# Shaping a nanobody against a bacterial ArsR-type protein

Let's begin with an arginine. It sits on a helix of our target, a bacterial HTH arsR-type domain-containing protein, and the starting nanobody gathers acidic side chains around it. Beside it lie a proline and a tyrosine, and further along the site runs onto the target's strands.

Here is the target: MIYFNSGDQLLKFFEALSNPQRLKIIAVLSEGKQYVSQLARELNMSRPLLYLHLQKLEEANLVSSDMEILESGKAAKYYMLNSFNYEINEELIFKLASTLTMKKKN

And here is the starting nanobody: EVQLVESGGGLVQAGGSLRLFCAASGFTVSNTDMAWLRQAPGKRREWVALILSSGLTTYADSVKDRFTISRDNAKNTVSLQMNSLKPEDTAIYFCAREVDDRFDLWGQGTQVTVSS

The predicted pose of the binder on its target:
């Protein structure tokens, strides 16, 4: 289902995908939810760097986080992929370009 | 031994601000990942904000751009600045330590009530 309501959302989507590490994160999450430590080990990435990438993906609504109660009684935080299937073409860009308000964020 | 004590909660009108404080003893906050969690009546506990030992901060989507987590290494405290408060922010707020994605220590909490 297409859910871009603005050019800014579309831009965030492209920005999130324009990085090889973020594509790998998406691929891992496509197989199921993950704790950040599991992602870090799988991708051989430090936790701070991984969180920066997750923030970019979250801004694009590509991932979400939640908490669950483990059998130990402790709470644990995990990330999951928000499923997506978009058709990207010139018509979509033409439709949404007039709504762009964002300046570049580095 | 090791403990976390939250303070600063209270009653505030919607749109208002409140700052929570968390005093840690028995360990050093500068070397640990620290978080704020919250639990509204009848709801499950959720994470709100995280500050890594590196200093990087991250937030739950529901509070992003309204809440700011910070750390005072000299006082061994963590704080949460809450702006633009909404009735949905009403909850008991807990300061927590995070180790390997687990919140393994938290305090007794401080109540925040946001009236409309």
């Amino acid at each position: 289902m297409i859910y871009f309501n603005s050019g800014d959302q579309l831009l965030k989507f492209f920005e999130a995908l324009s990085n090889p590490q973020r594509l790998k994160i998406i691929a891992v999450l496509s197989e199921g939810k993950q704790y950040v430590s599991q992602l870090a080990r799988e991708l051989n990435m430090s936790r701070p760097l991984l969180y920066l990438h997750l923030q970019k993906l979250e801004e694009a609504n590509l991932v979400s986080s939640d908490m669950e109660i483990l059998e130990s009684g402790k709470a644990a935080k995990y990330y999951m992929l928000n499923s997506f299937n978009y058709e990207i073409n010139e018509e979509l860009i033409f439709k949404l370009a007039s709504t762009l308000t964002m300046k570049k964020k580095n | 031994e090791v403990q976390l004590v939250e303070s600063g909660g209270g009653l505030v009108q919607a749109g208002g601000s409140l700052r929570l404080f968390c005093a840690a003893s028995g360990f050093t906050v500068s070397n640990t990942d620290m978080a704020w969690l919250r639990q509204a009546p009848g709801k499950r506990r959720e994470w709100v904000a995280l500050i890594l030992s590196s200093g990087l901060t991250t937030y739950a989507d529901s509070v992003k751009d309204r809440f700011t987590i910070s750390r005072d290494n000299a006082k061994n405290t963590v704080s949460l600045q809450m702006n633009s408060l909404k009735p949905e922010d009403t909850a008991i707020y807990f300061c927590a330590r995070e180790v390997d994605d687990r919140f393994d220590l938290w305090g007794q909490g401080t109540q925040v009530t946001v009236s409309s």

Numbering is sequential along each chain and follows no antibody scheme. Every structure and outcome here is a computer prediction, with nothing measured at the bench. Each candidate makes its swaps in the running best, initially the starting nanobody, and is compared with it.

## 1. D33Y

We start in CDR1, where the binder's D33 forms a salt bridge with that arginine, target R47. Swapping it for tyrosine is predicted to weaken binding. No reliable pose emerges, so we have to infer the reason: a neutral ring probably cannot replace the negative charge facing the arginine.

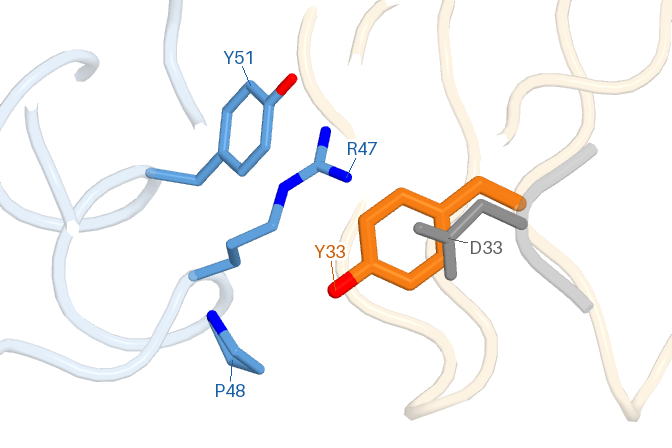
The D33Y swap beside target R47, P48 and Y51, with the old side chain in gray, the new one in orange and target residues in blue. Here and below, any dashes link polar atoms that lie close in one sampled model; only those that persist from model to model count as bonds in the text.

## 2. S54F + F103Y

S54, in the binder's CDR2, only grazes target P48. F103, in CDR3, rests against target M67, A75 and K77, and its backbone hydrogen-bonds to that of A75. With both swapped, we get a far poorer predicted binder that cannot be placed with confidence. The added hydroxyl may be awkward to bury, or the new ring at 54 may crowd the helix, but we cannot separate the two.

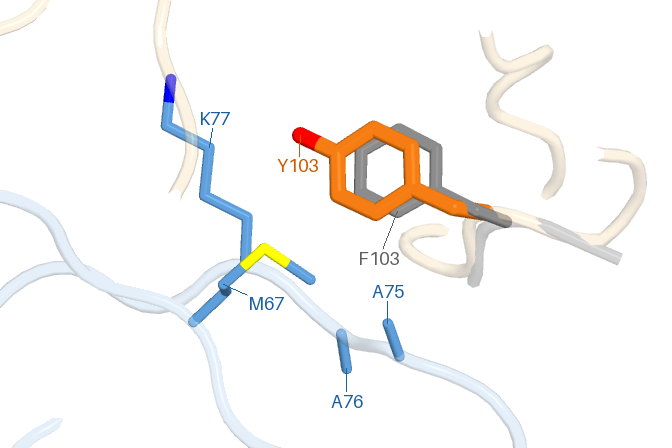
F103Y among target M67, A75, A76 and K77.

## 3. D101L

Now consider D101 in CDR3. It lies against target Y35, V36 and S37, hydrogen-bonding to the backbone of V36 and S37 and to the S37 side chain. It also makes a salt bridge with target R47 and a backbone hydrogen bond with K77. Leucine here is predicted to weaken binding greatly, and the pose is uncertain. Leucine is roughly aspartate's shape, but its side chain accepts no hydrogen bonds, which likely undoes this polar network.

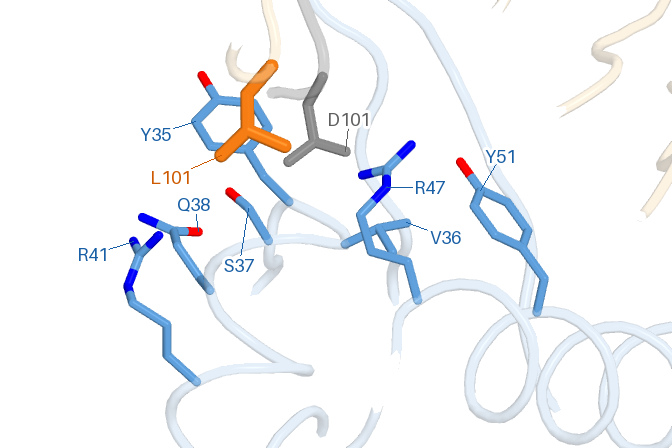
D101L laid onto the earlier design's pose, near target Y35, V36, S37 and R47.

## 4. L52F

The binder's L52, in CDR2, nestles against target P48 and Y51. Make it phenylalanine, and the result is a poorer predicted binder, with no dependable structure to inspect. Both side chains are hydrophobic, so the trouble may lie in the ring's size or flat shape.

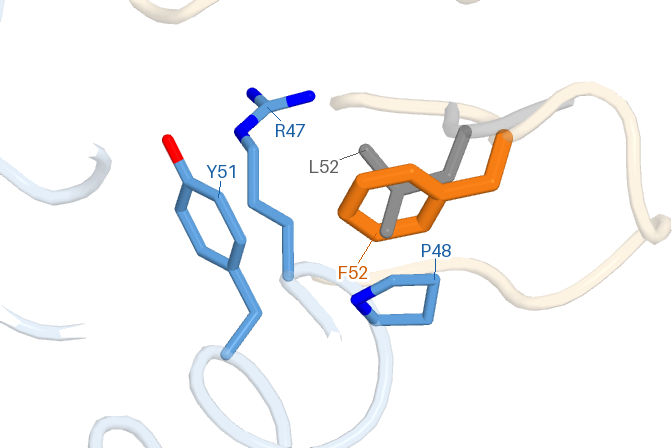
L52F next to target R47, P48 and Y51.

## 5. L52H + Y59F

Here histidine replaces the same leucine over target P48 and Y51, while the binder's Y59, which just brushes target E58, loses its hydroxyl. Predicted binding weakens sharply, and the new contacts are unresolved. A polar ring plausibly suits that patch less than leucine does, though Y59F could share the blame.

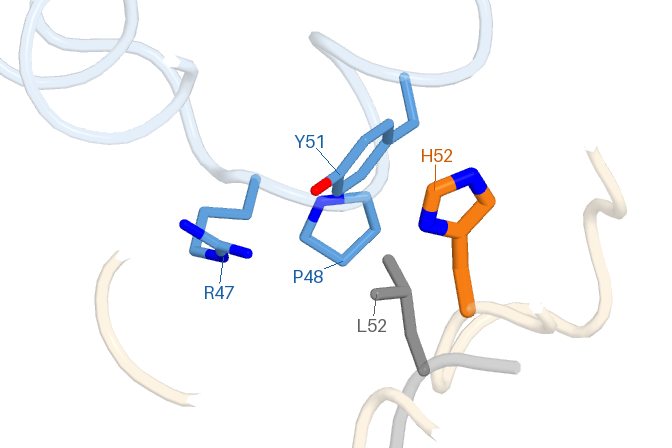
L52H with target R47, P48 and Y51.

## 6. L56G

Also in CDR2, L56 covers target P48 and the target's own L52. Cutting it back to glycine is predicted to weaken binding. We have no trustworthy pose, but glycine presumably leaves that hydrophobic surface bare and may loosen the loop too.

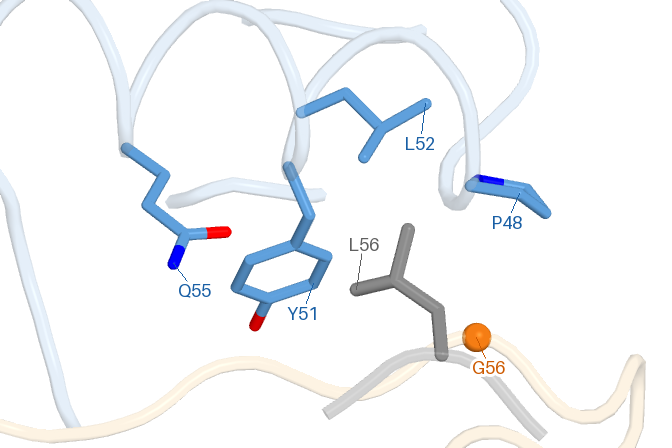
L56G facing target P48, Y51, L52 and Q55.

## 7. D101S

We return to the binder's D101, with its hydrogen bonds to target V36 and S37 and its bridge to R47, and try serine. This candidate is a much poorer predicted binder, without a settled pose. Polarity alone seems insufficient, as serine has neither the reach nor the charge of a carboxylate.

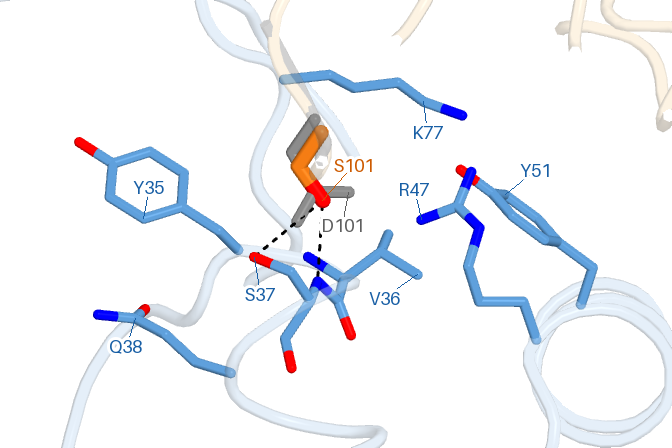
D101S near target Y35, V36, S37, R47 and K77.

## 8. L52Q + D101M

Glutamine takes over from the leucine on target P48 and Y51, and methionine from the aspartate at target V36 and S37. Together they are predicted to weaken binding severely. The arrangement is unclear, and either swap could be responsible: one puts a polar group on a hydrophobic patch, and the other does the reverse.

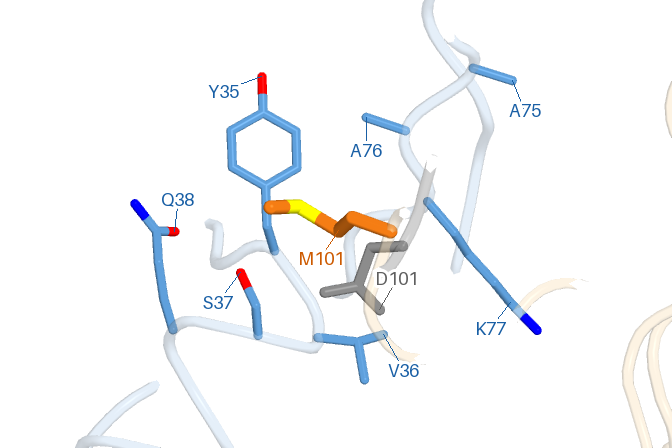
D101M amid target Y35, V36, S37 and K77.

## 9. L52T

What about threonine alone in place of the leucine on target P48 and Y51? We get a far poorer predicted binder, again with no convincing placement. Threonine is shorter, more polar and branched near the backbone, so it probably cannot cover the same surface.

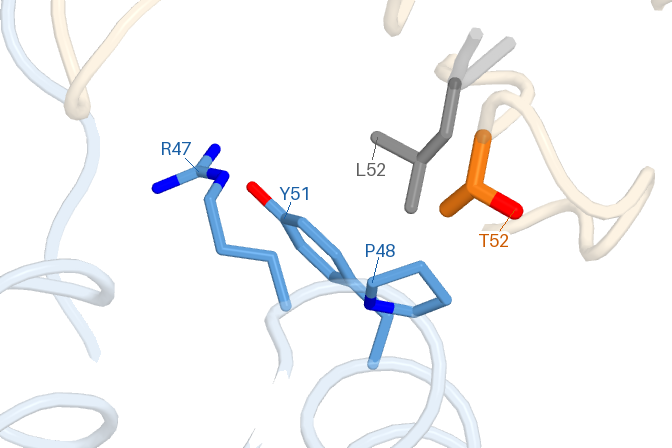
L52T alongside target R47, P48 and Y51.

## 10. T58V

T58, in CDR2, leans on target Y51 and Q55 and hydrogen-bonds to Q55. Valine keeps its shape but trades the hydroxyl for a methyl. The swap is predicted to strengthen binding, and it gives us a new running best. V58 retains only the contact with target Y51. A fully nonpolar neighbor for that ring appears to be worth more than the hydrogen bond.

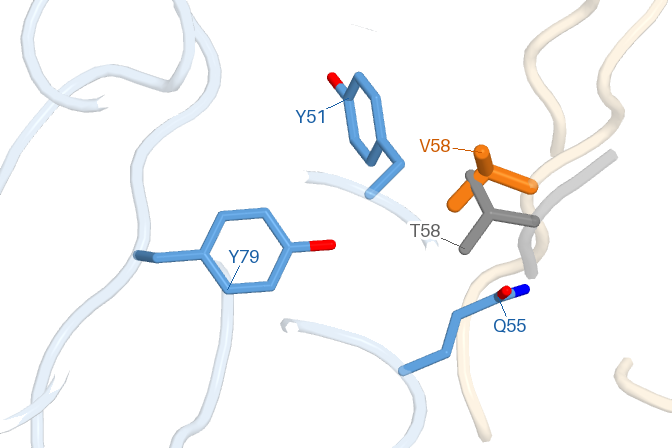
T58V beside target Y51, Q55 and Y79.

## 11. L52F

With V58 in place, phenylalanine again replaces the leucine that touches target P48 and Y51. Binding is predicted to weaken, this time by a large margin, and no firm pose results. Seeing the same direction in both backgrounds suggests that the ring itself fits poorly.

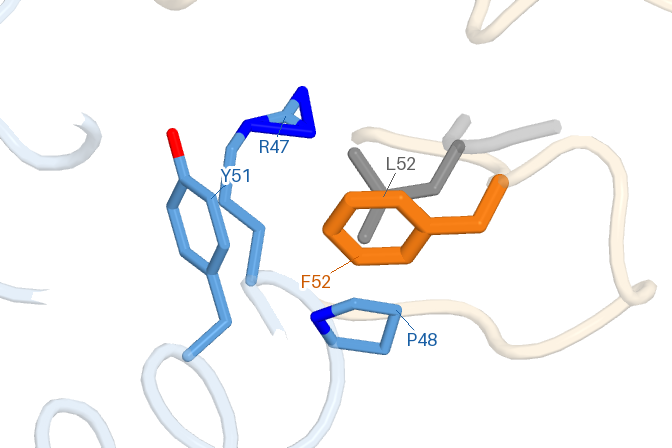
L52F in the V58 background, with target R47, P48 and Y51.

## 12. R102I

Over in CDR3, R102 lies against L70 on a target strand. Isoleucine there makes a better predicted binder and joins V58 in the running best. I102 contacts target K74 and A76, while the neighboring D101 stops packing against target S37. A compact hydrophobic group likely suits the alanine and the lysine's carbon stem, and removing a positive charge near that lysine may help.

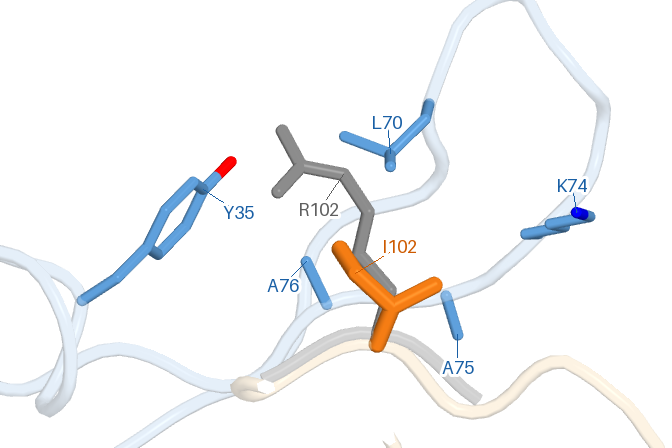
R102I among target L70, K74, A75 and A76.

## 13. I102Y

Next, that isoleucine on target K74 and A76 becomes tyrosine. The swap is predicted to weaken binding, so I102 stays. Yet tyrosine keeps both contacts and adds target L70. Elsewhere, the binder's V58 reaches target Q55, its D100 backbone hydrogen-bonds to target R47, and its D101 again presses on target S37. These gains don't explain the outcome, and they warn us against judging a design by how much it touches.

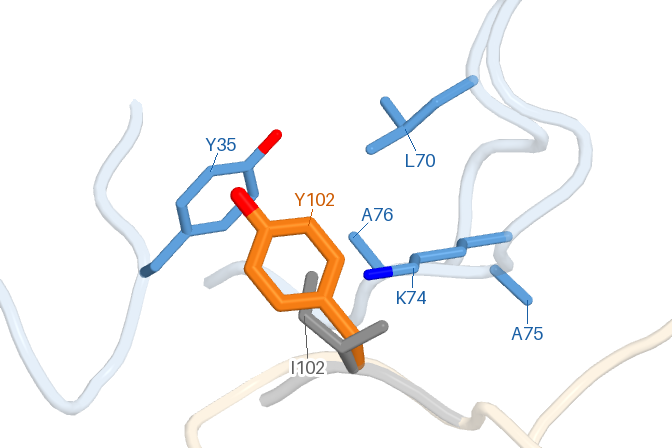
I102Y with target L70, K74, A75 and A76.

## 14. V58I

The binder's V58 sits against target Y51, and isoleucine lengthens it by a carbon. Predicted binding is essentially unchanged, and the running best keeps valine. I58 touches the same tyrosine, so the extra carbon apparently finds nothing useful to do.

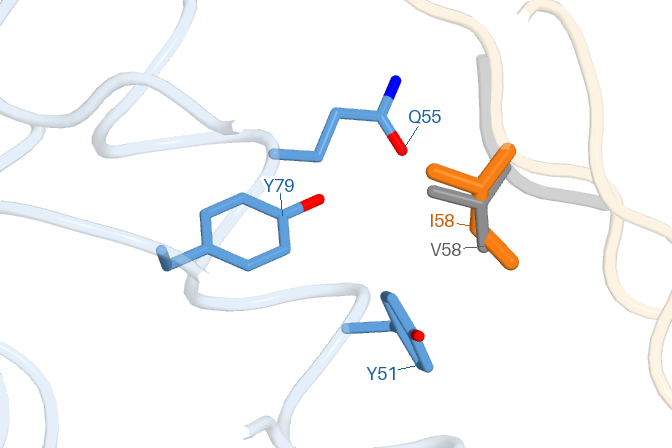
V58I near target Y51, Q55 and Y79.

## 15. L56F + Y59R

Both swaps fall in CDR2, where L56 covers target P48 and L52, and Y59 skims target E58. The pair is predicted to strengthen binding, and both are carried into the running best. F56 spans target P48, Y51 and L52, whereas R59 finds no lasting partner. The binder's L52 gains contact with target R47, while salt bridges disappear between binder K64 and target E59 and between binder D101 and target R47. Broader coverage by the ring is a tempting explanation, but neither swap is tested alone.

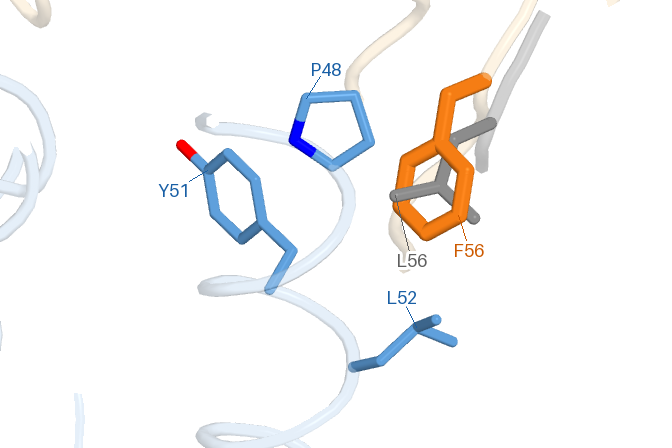
L56F facing target P48, Y51 and L52.

## 16. I102D

In the running best, I102 now touches target L70 as well as K74 and A76. Aspartate in its place gives a far poorer predicted binder, and we keep isoleucine. D102 makes only glancing contact with target K74, A75 and A76. The binder's D100 and D104 let go of target S37 and K74 respectively, although its E98 gains a salt bridge to target K77 and its D101 settles against S37. Even with a lysine nearby, this spot seems to favor nonpolar packing over charge.

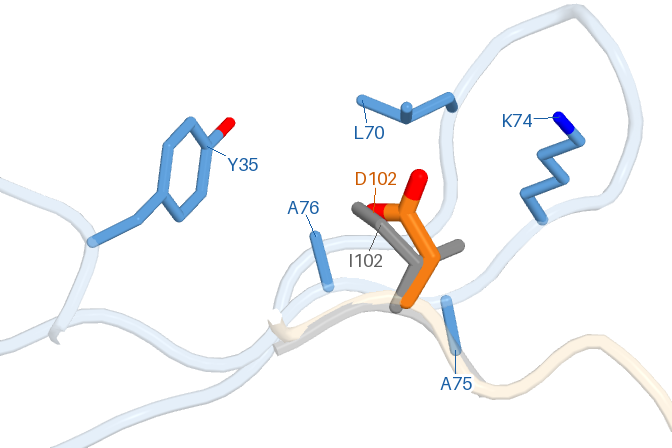
I102D beside target L70, K74, A75 and A76.

## 17. S54R + F103L

Arginine replaces the binder's S54, at the fringe of target P48, and leucine replaces F103, which lies on target M67, A75 and K77. This is a poorer predicted binder, so neither swap is kept. R54 holds no stable contact. L103 preserves the contacts with target M67 and A75, including the backbone hydrogen bond, but loses K77. Meanwhile, binder D101 recovers its packing against target S37 and its bridge to R47. Losing the ring may be the cost, though a new positive charge near target R47 could also contribute.

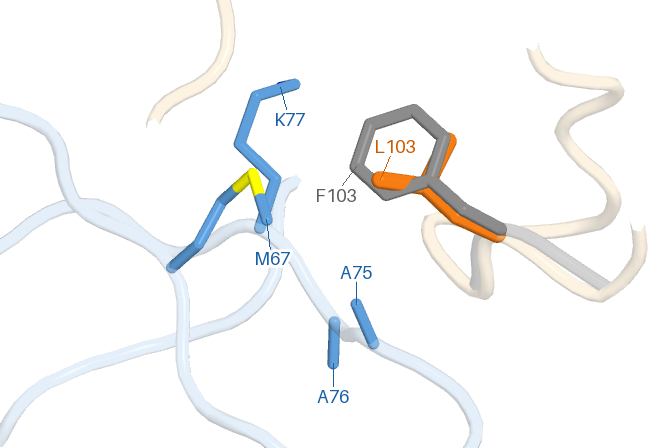
F103L among target M67, A75, A76 and K77.

## What this target wants

The overall best carries L56F + T58V + Y59R + R102I. It is a far better predicted binder than the starting nanobody, and its interface is modelled with moderate confidence.

Here is its sequence: EVQLVESGGGLVQAGGSLRLFCAASGFTVSNTDMAWLRQAPGKRREWVALILSSGFTVRADSVKDRFTISRDNAKNTVSLQMNSLKPEDTAIYFCAREVDDIFDLWGQGTQVTVSS

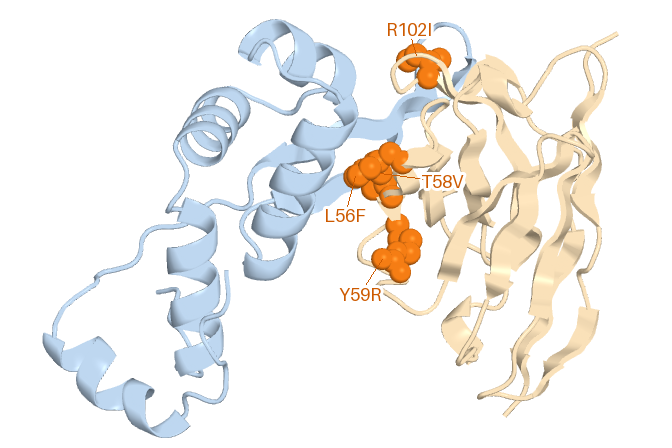
The whole final complex, with the target in pale blue, the binder in pale orange and the side chains that differ from the start as orange spheres.

So what do the predictions favor? First, they favor well-placed acids: binder D33 and E98 facing target R47, and especially D101, which hydrogen-bonds at target V36 and S37 and ends up in a salt bridge with K77.

Second, they favor a hydrophobic CDR2 over target P48, Y51 and L52. On the binder, that means leucine at 52, valine or isoleucine at 58, and a substantial nonpolar side chain at 56, where phenylalanine is tested only together with R59.

Third, along the target's strands, they favor isoleucine at binder position 102 and probably phenylalanine at 103, which is changed only in paired swaps. The binder's framework residues L37, R44 and W47 also meet the strand around target M67, but remain untested.

The predictions discourage removing the acid at binder position 33 or 101, putting a ring or polar group at 52, stripping 56 to glycine, and placing a charge or a tyrosine at 102.